Target, an RGS domain-containing protein from Rhabditida: MVVCCFGHFLKGEFSDENVDFWIECEEFRKMKEGKKSTIQKAHSIYNKYIAEQSPKEVNLDSDTRAATKAALENGAKPNMFSLAQTRIEQLMAKDSYRRFFKIKIIPGSINK

Starting design, an 87-residue minibinder: ESIIEVALRRLKEAVANGQPRAAEFPAMVIVRLAKKLDVKEVEEVYREVKSIRRAAEASKSSDKEIEEILDELIEFLEQLLKAKRSQ

Here is the predicted structure of the unmutated complex.
Amino acid sequence: MVVCCFGHFLKGEFSDENVDFWIECEEFRKMKEGKKSTIQKAHSIYNKYIAEQSPKEVNLDSDTRAATKAALENGAKPNMFSLAQTRIEQLMAKDSYRRFFKIKIIPGSINK
Amino acid sequence: ESIIEVALRRLKEAVANGQPRAAEFPAMVIVRLAKKLDVKEVEEVYREVKSIRRAAEASKSSDKEIEEILDELIEFLEQLLKAKRSQ
Repeated sequence: MVVCCFGHFLKGEFSDENVDFWIECEEFRKMKEGKKSTIQKAHSIYNKYIAEQSPKEVNLDSDTRAATKAALENGAKPNMFSLAQTRIEQLMAKDSYRRFFKIKIIPGSINK
Repeated sequence: ESIIEVALRRLKEAVANGQPRAAEFPAMVIVRLAKKLDVKEVEEVYREVKSIRRAAEASKSSDKEIEEILDELIEFLEQLLKAKRSQ
């Protein structure tokens, strides 16, 4: 039996930005439309997760990224991240996330 | 409704519908958020997930992959509780 290169042990904090993005989008849905604080929060989420080379950039196709940017400029409605959210949910449903889920539950990650 | 309550509701719905792909994401949200909860709050989440697991076992439409996801989440919560209780 060949010792695998541990593809299923490739780990890190990468999956956390997808979950963090989703969580922030759900919080944003509850914010009141039209307020300056809502617009500021929308820009914060975009610049953190969606803008190219952002600090917690999530993996989105260019069409989804462009649609979200347009929605940001069009008043930052509470559902403006819905398309991106759905794409991230679909990404996280793939087998690779399932394998990382099993691996990351191990007690060492809990104590951190 | 808090985000962890949303995740628990979505997990319950995915389990009821026999849709393991729909269950994976809520489970990951629960894992992410539960790490930040106090021991009492984690105990409440644990009881809710255990209730969902019992409902899945009682249902003849339960999917084997769904049962695996729930069992892994339960194991995570049990280990998390052990860690928080020893602090």

The site was a largely helical surface. Target V19, W22, I23 and M92 offered hydrophobic side chains, bordered by acidic D16, D20, E27 and E89, while a loop carried R98, F101 and I105. The binder started with helix 2 across the hydrophobic patch, helix 1 alongside, and helix 4 against the loop. All structures and effects here were predicted, and none was measured.

Each variant was built on the incumbent, the best design up to that point. Edits always refer to binder residues.

## Variant 1: F25→I, L80→I

For this variant, predicted affinity held steady. In helix 2, I25 retained the phenylalanine's packing against target W22, E89 and M92, suggesting that an aliphatic side chain could serve here. In helix 4, I80 lost target I110, while the binder shifted and picked up target F6, F9 and L10. The incumbent stayed.

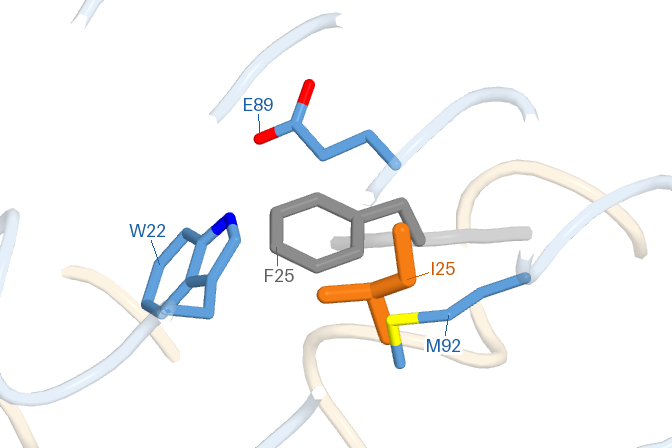
F25→I beside target W22, E89 and M92, with the old side chain gray, the new one orange and the target blue. Each close-up shows one of several predicted models, with close polar atoms joined by dashes; some don't hold up in repeat predictions, and the text doesn't count them.

## Variant 2: F25→R, Q79→M

Affinity was estimated to be far lower than the incumbent's, and no reliable pose emerged. Binder Q79 had made no steady contact, whereas F25 had lain against target W22 and M92. Putting a charge on that greasy surface was the likelier cause, although the edits were not separated.

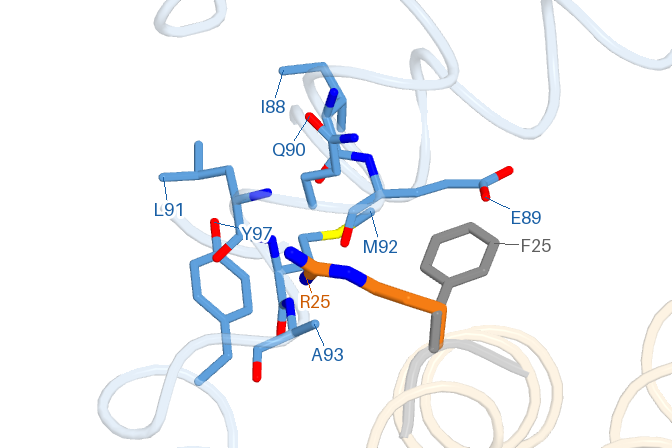
F25→R laid onto the earlier pose, near target E89, M92 and A93.

## Variant 3: I3→Y, R10→L

Predicted binding was greatly diminished, and the binder could not be placed with confidence. In helix 1, I3 had packed against target I23 and E27, and R10 had formed a salt bridge with target E89. Leucine cannot replace that charge pair, and tyrosine may have been too bulky.

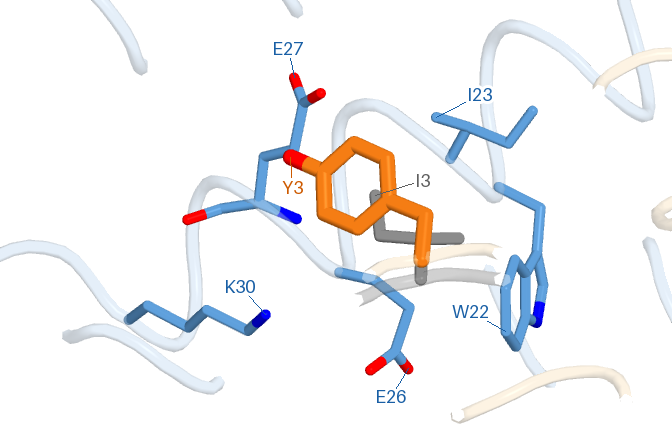
I3→Y laid onto the earlier pose, near target I23, E26, E27 and K30.

## Variant 4: A27→M, E65→Y

This variant was expected to bind about as well as the incumbent, which was retained. In a shifted pose, M27 met target F6 instead of F101. Y65 gave up the salt bridge to target R98 and only grazed Y97, so that bridge appeared dispensable in this combination.

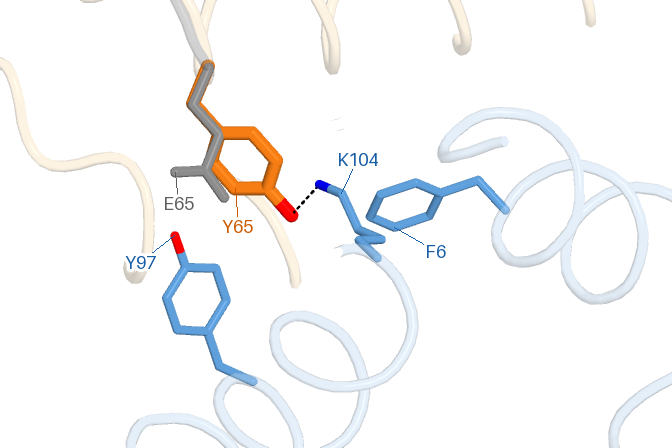
E65→Y near target F6, Y97 and K104, with the old binder laid onto the new pose.

## Variant 5: R32→I, E72→R

Computed affinity decreased, leaving no dependable pose. Binder R32 had paired with target D16 and D20, which isoleucine cannot do. Binder E72 had rested against target F101 and K102, where arginine might be repelled by the lysine. Either change could have been responsible.

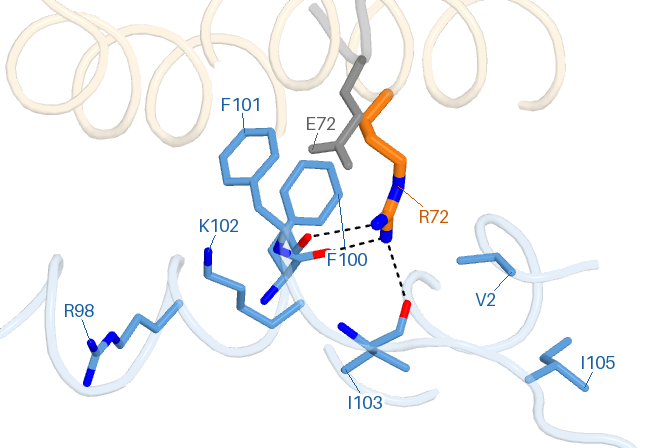
E72→R near target R98, F101 and K102.

## Variant 6: R10→E, E24→Q

For this pair, predicted affinity declined, and the pose was uncertain. E10 put an acid where arginine had paired with target E89, while Q24 neutralized a side chain that had touched target R98. Together with variant 3, this hinted that position 10 needed its positive charge.

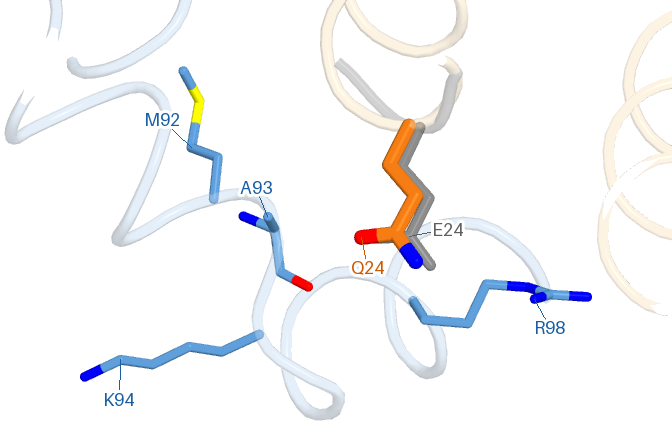
E24→Q laid onto the earlier pose, near target A93, K94 and R98.

## Variant 7: R21→N, R32→K

Affinity was estimated to be higher, and this variant became the incumbent. N21 packed against target A93, replacing the arginine's hydrogen bond to that backbone. K32 preserved the salt bridges to target D16 and D20 and the packing on V19 and I23.

The shorter side chains may have let helix 2 settle differently: binder M28 gained target M92, while helix 4 lost target I105 and I110.

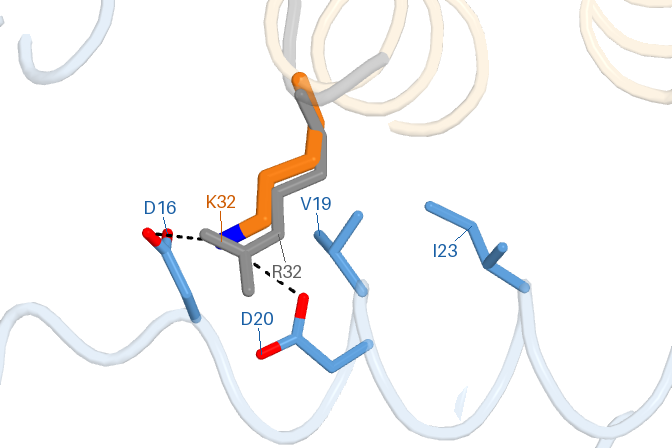
R32→K among target D16, V19, D20 and I23.

## Variant 8: S2→Y, M28→Y

Modelled binding was sharply diminished. Near the binder's N-terminus, Y2 packed on target E26 and K30, which serine had at most brushed. Y28 exchanged target M92 for Y97, F101 and a hydrogen bond to D16. However, the pose moved, and binder E1 lost target K30 while V29 lost I23. The rings may have won their contacts by displacing better ones.

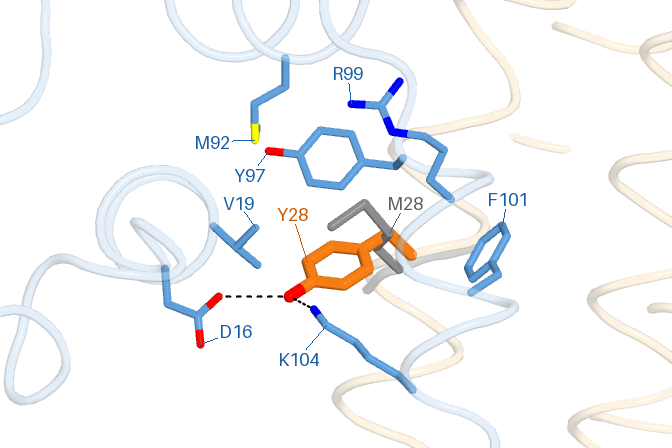
M28→Y near target D16, V19, M92, Y97 and F101.

## Variant 9: F25→H, Q79→I

This variant was predicted to bind less avidly than the incumbent. Binder F25 had spanned target V19, W22, E89 and M92, but H25 kept only M92. I79 lost a faint touch on target I110. Histidine's polar ring probably suited the hydrophobic patch poorly.

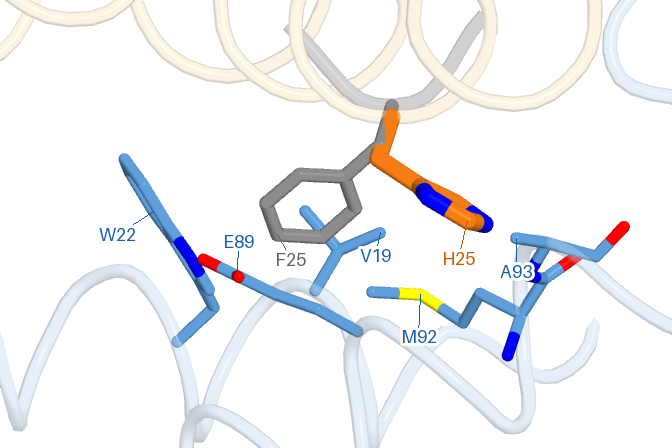
F25→H near target V19, W22, E89 and M92.

## Variant 10: F25→V, K32→N

Predicted affinity decreased. The smaller V25 still met target W22, E89 and M92 but no longer reached V19. N32 kept its packing but lost the salt bridges to target D16 and D20. New contacts with target Y97, F100 and F101 apparently did not compensate.

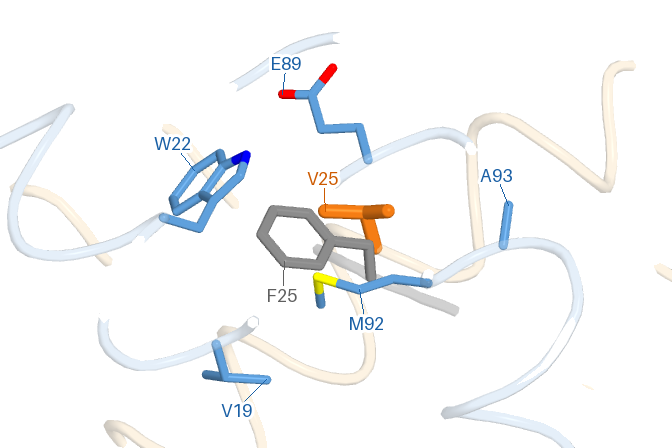
F25→V near target V19, W22, E89 and M92.

## Variant 11: L33→P, E68→D

For this variant, computed affinity declined steeply. P33 lost the leucine's contact with target I23, and proline, lacking a backbone NH, probably disturbed helix 2. D68 merely grazed target F101, from a position that had been out of contact.

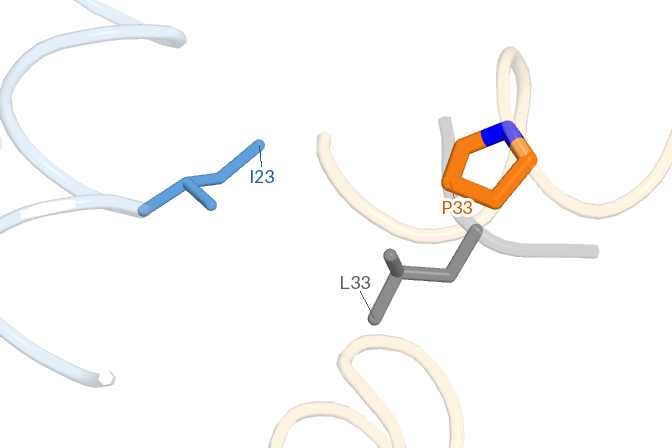
L33→P near target I23.

## Variant 12: E1→L, A83→M

Affinity was estimated to be lower than the incumbent's. L1 kept the backbone hydrogen bond to target K30, and position 83 made no steady contact before or after. The pose shifted, but the contacts did not explain the decline.

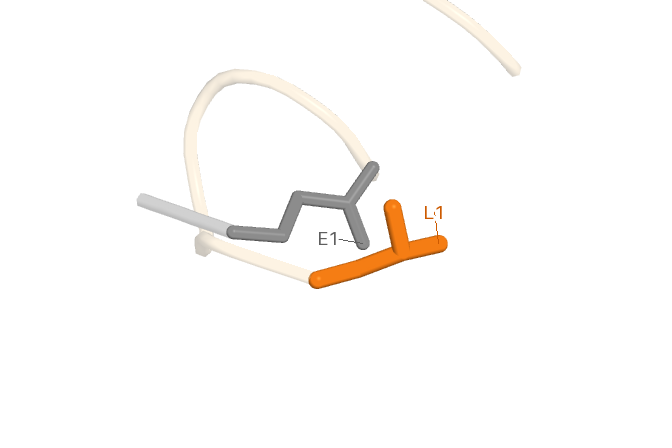
E1→L, with no target residue close enough to be drawn.

## Variant 13: N21→R, L80→F

Predicted binding was diminished. The restored R21 only skimmed target A93 and K94, where asparagine had packed on A93. F80, like the leucine, found no steady partner. This agreed with variant 7 in suggesting that a compact residue suited position 21, without isolating it.

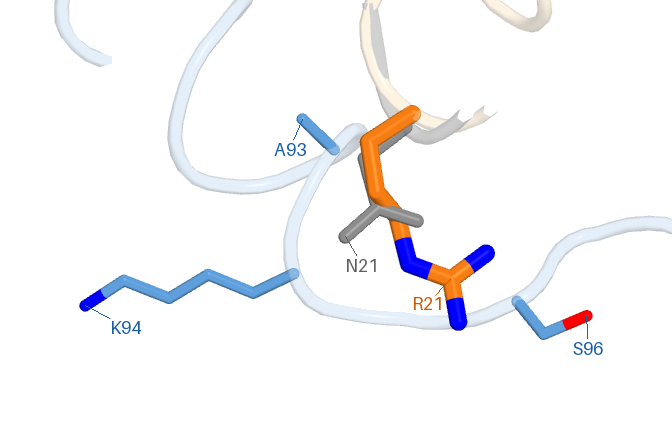
N21→R near target A93, K94 and S96.

## Variant 14: A22→M, V29→A, E68→R

This variant was predicted to bind more avidly, and it became the incumbent. M22 reached target A93, which alanine had not. A29 kept target W22 but let go of I23, and position 68 remained out of contact. The added methionine packing was a plausible source of the gain, but none of the edits was tried alone.

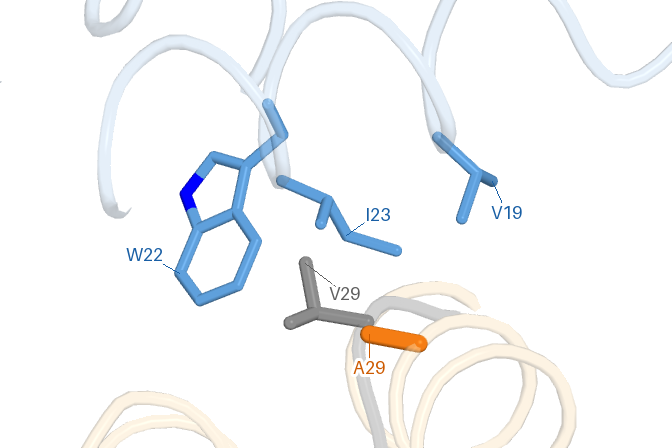
V29→A near target V19, W22 and I23.

## Variant 15: P26→F, K36→R

Predicted affinity increased greatly, and both edits were carried forward. Neither helix 2 position had been in steady contact. Now F26 packed against target W22 and R36 formed a salt bridge with target E27. Replacing proline may also have steadied the helix. As the pose shifted, binder E24 gained target F101 and F25 gained N18.

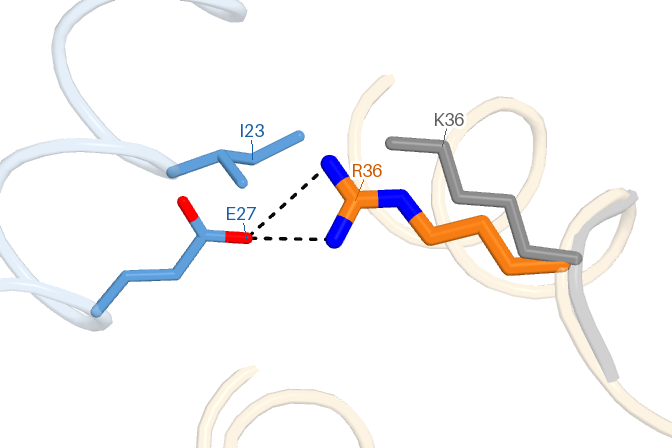
K36→R near target I23 and E27, with the old binder laid onto the new pose.

## Variant 16: I3→E, A7→F, M28→V

For this variant, predicted affinity fell sharply. I3 had packed along target E26, E27 and K30. E3 hydrogen-bonded to the backbone of E27 but brought like charges together. F7 added target I23 to its contact with W22, and V28 added F14 to V19. Meanwhile, binder V6 and A29 lost target W22, and L33 lost I23. Repulsion and crowding by the new ring were both plausible causes.

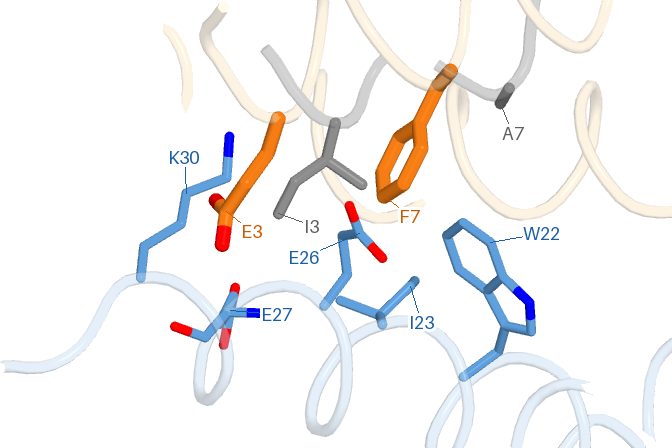
I3→E and A7→F near target W22, I23, E26, E27 and K30.

## What the target asked of a binder

The best design overall was variant 15: ESIIEVALRRLKEAVANGQPNMAEFFAMAIVKLAKRLDVKEVEEVYREVKSIRRAAEASKSSDKEIERILDELIEFLEQLLKAKRSQ

It carried R21→N, A22→M, P26→F, V29→A, R32→K, K36→R and E68→R. It was predicted to bind far better than the starting design, with a confidently modelled interface.

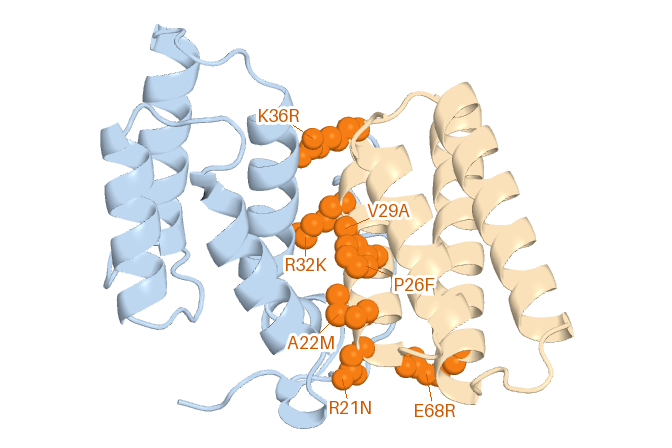
The final complex, with the target pale blue, the binder pale orange and side chains changed from the start shown as orange spheres.

The predictions favored a hydrophobic face on helix 2 covering target V19, W22, I23 and M92. Binder position 25 suited a sizeable nonpolar residue, with phenylalanine retained and isoleucine tolerated. Binder F26, A29 and L33 extended that face, M22 reached target A93, and I3 packed at the edge. Compact, polar N21 ended up hydrogen-bonded to the backbone of target A93 and K94, while binder F76 packed on the target loop at I103 and I105.

Around this core, the predictions favored positive charges facing the target's acids: binder R10 with E89, K32 with D20, and R36 with E27. They disfavored variants that removed the charge at 10 or 32, made 25 polar, placed an acid at 3, added rings at 3, 7 or 28, or put proline into helix 2. Because edits always came in groups, these preferences remained inferences.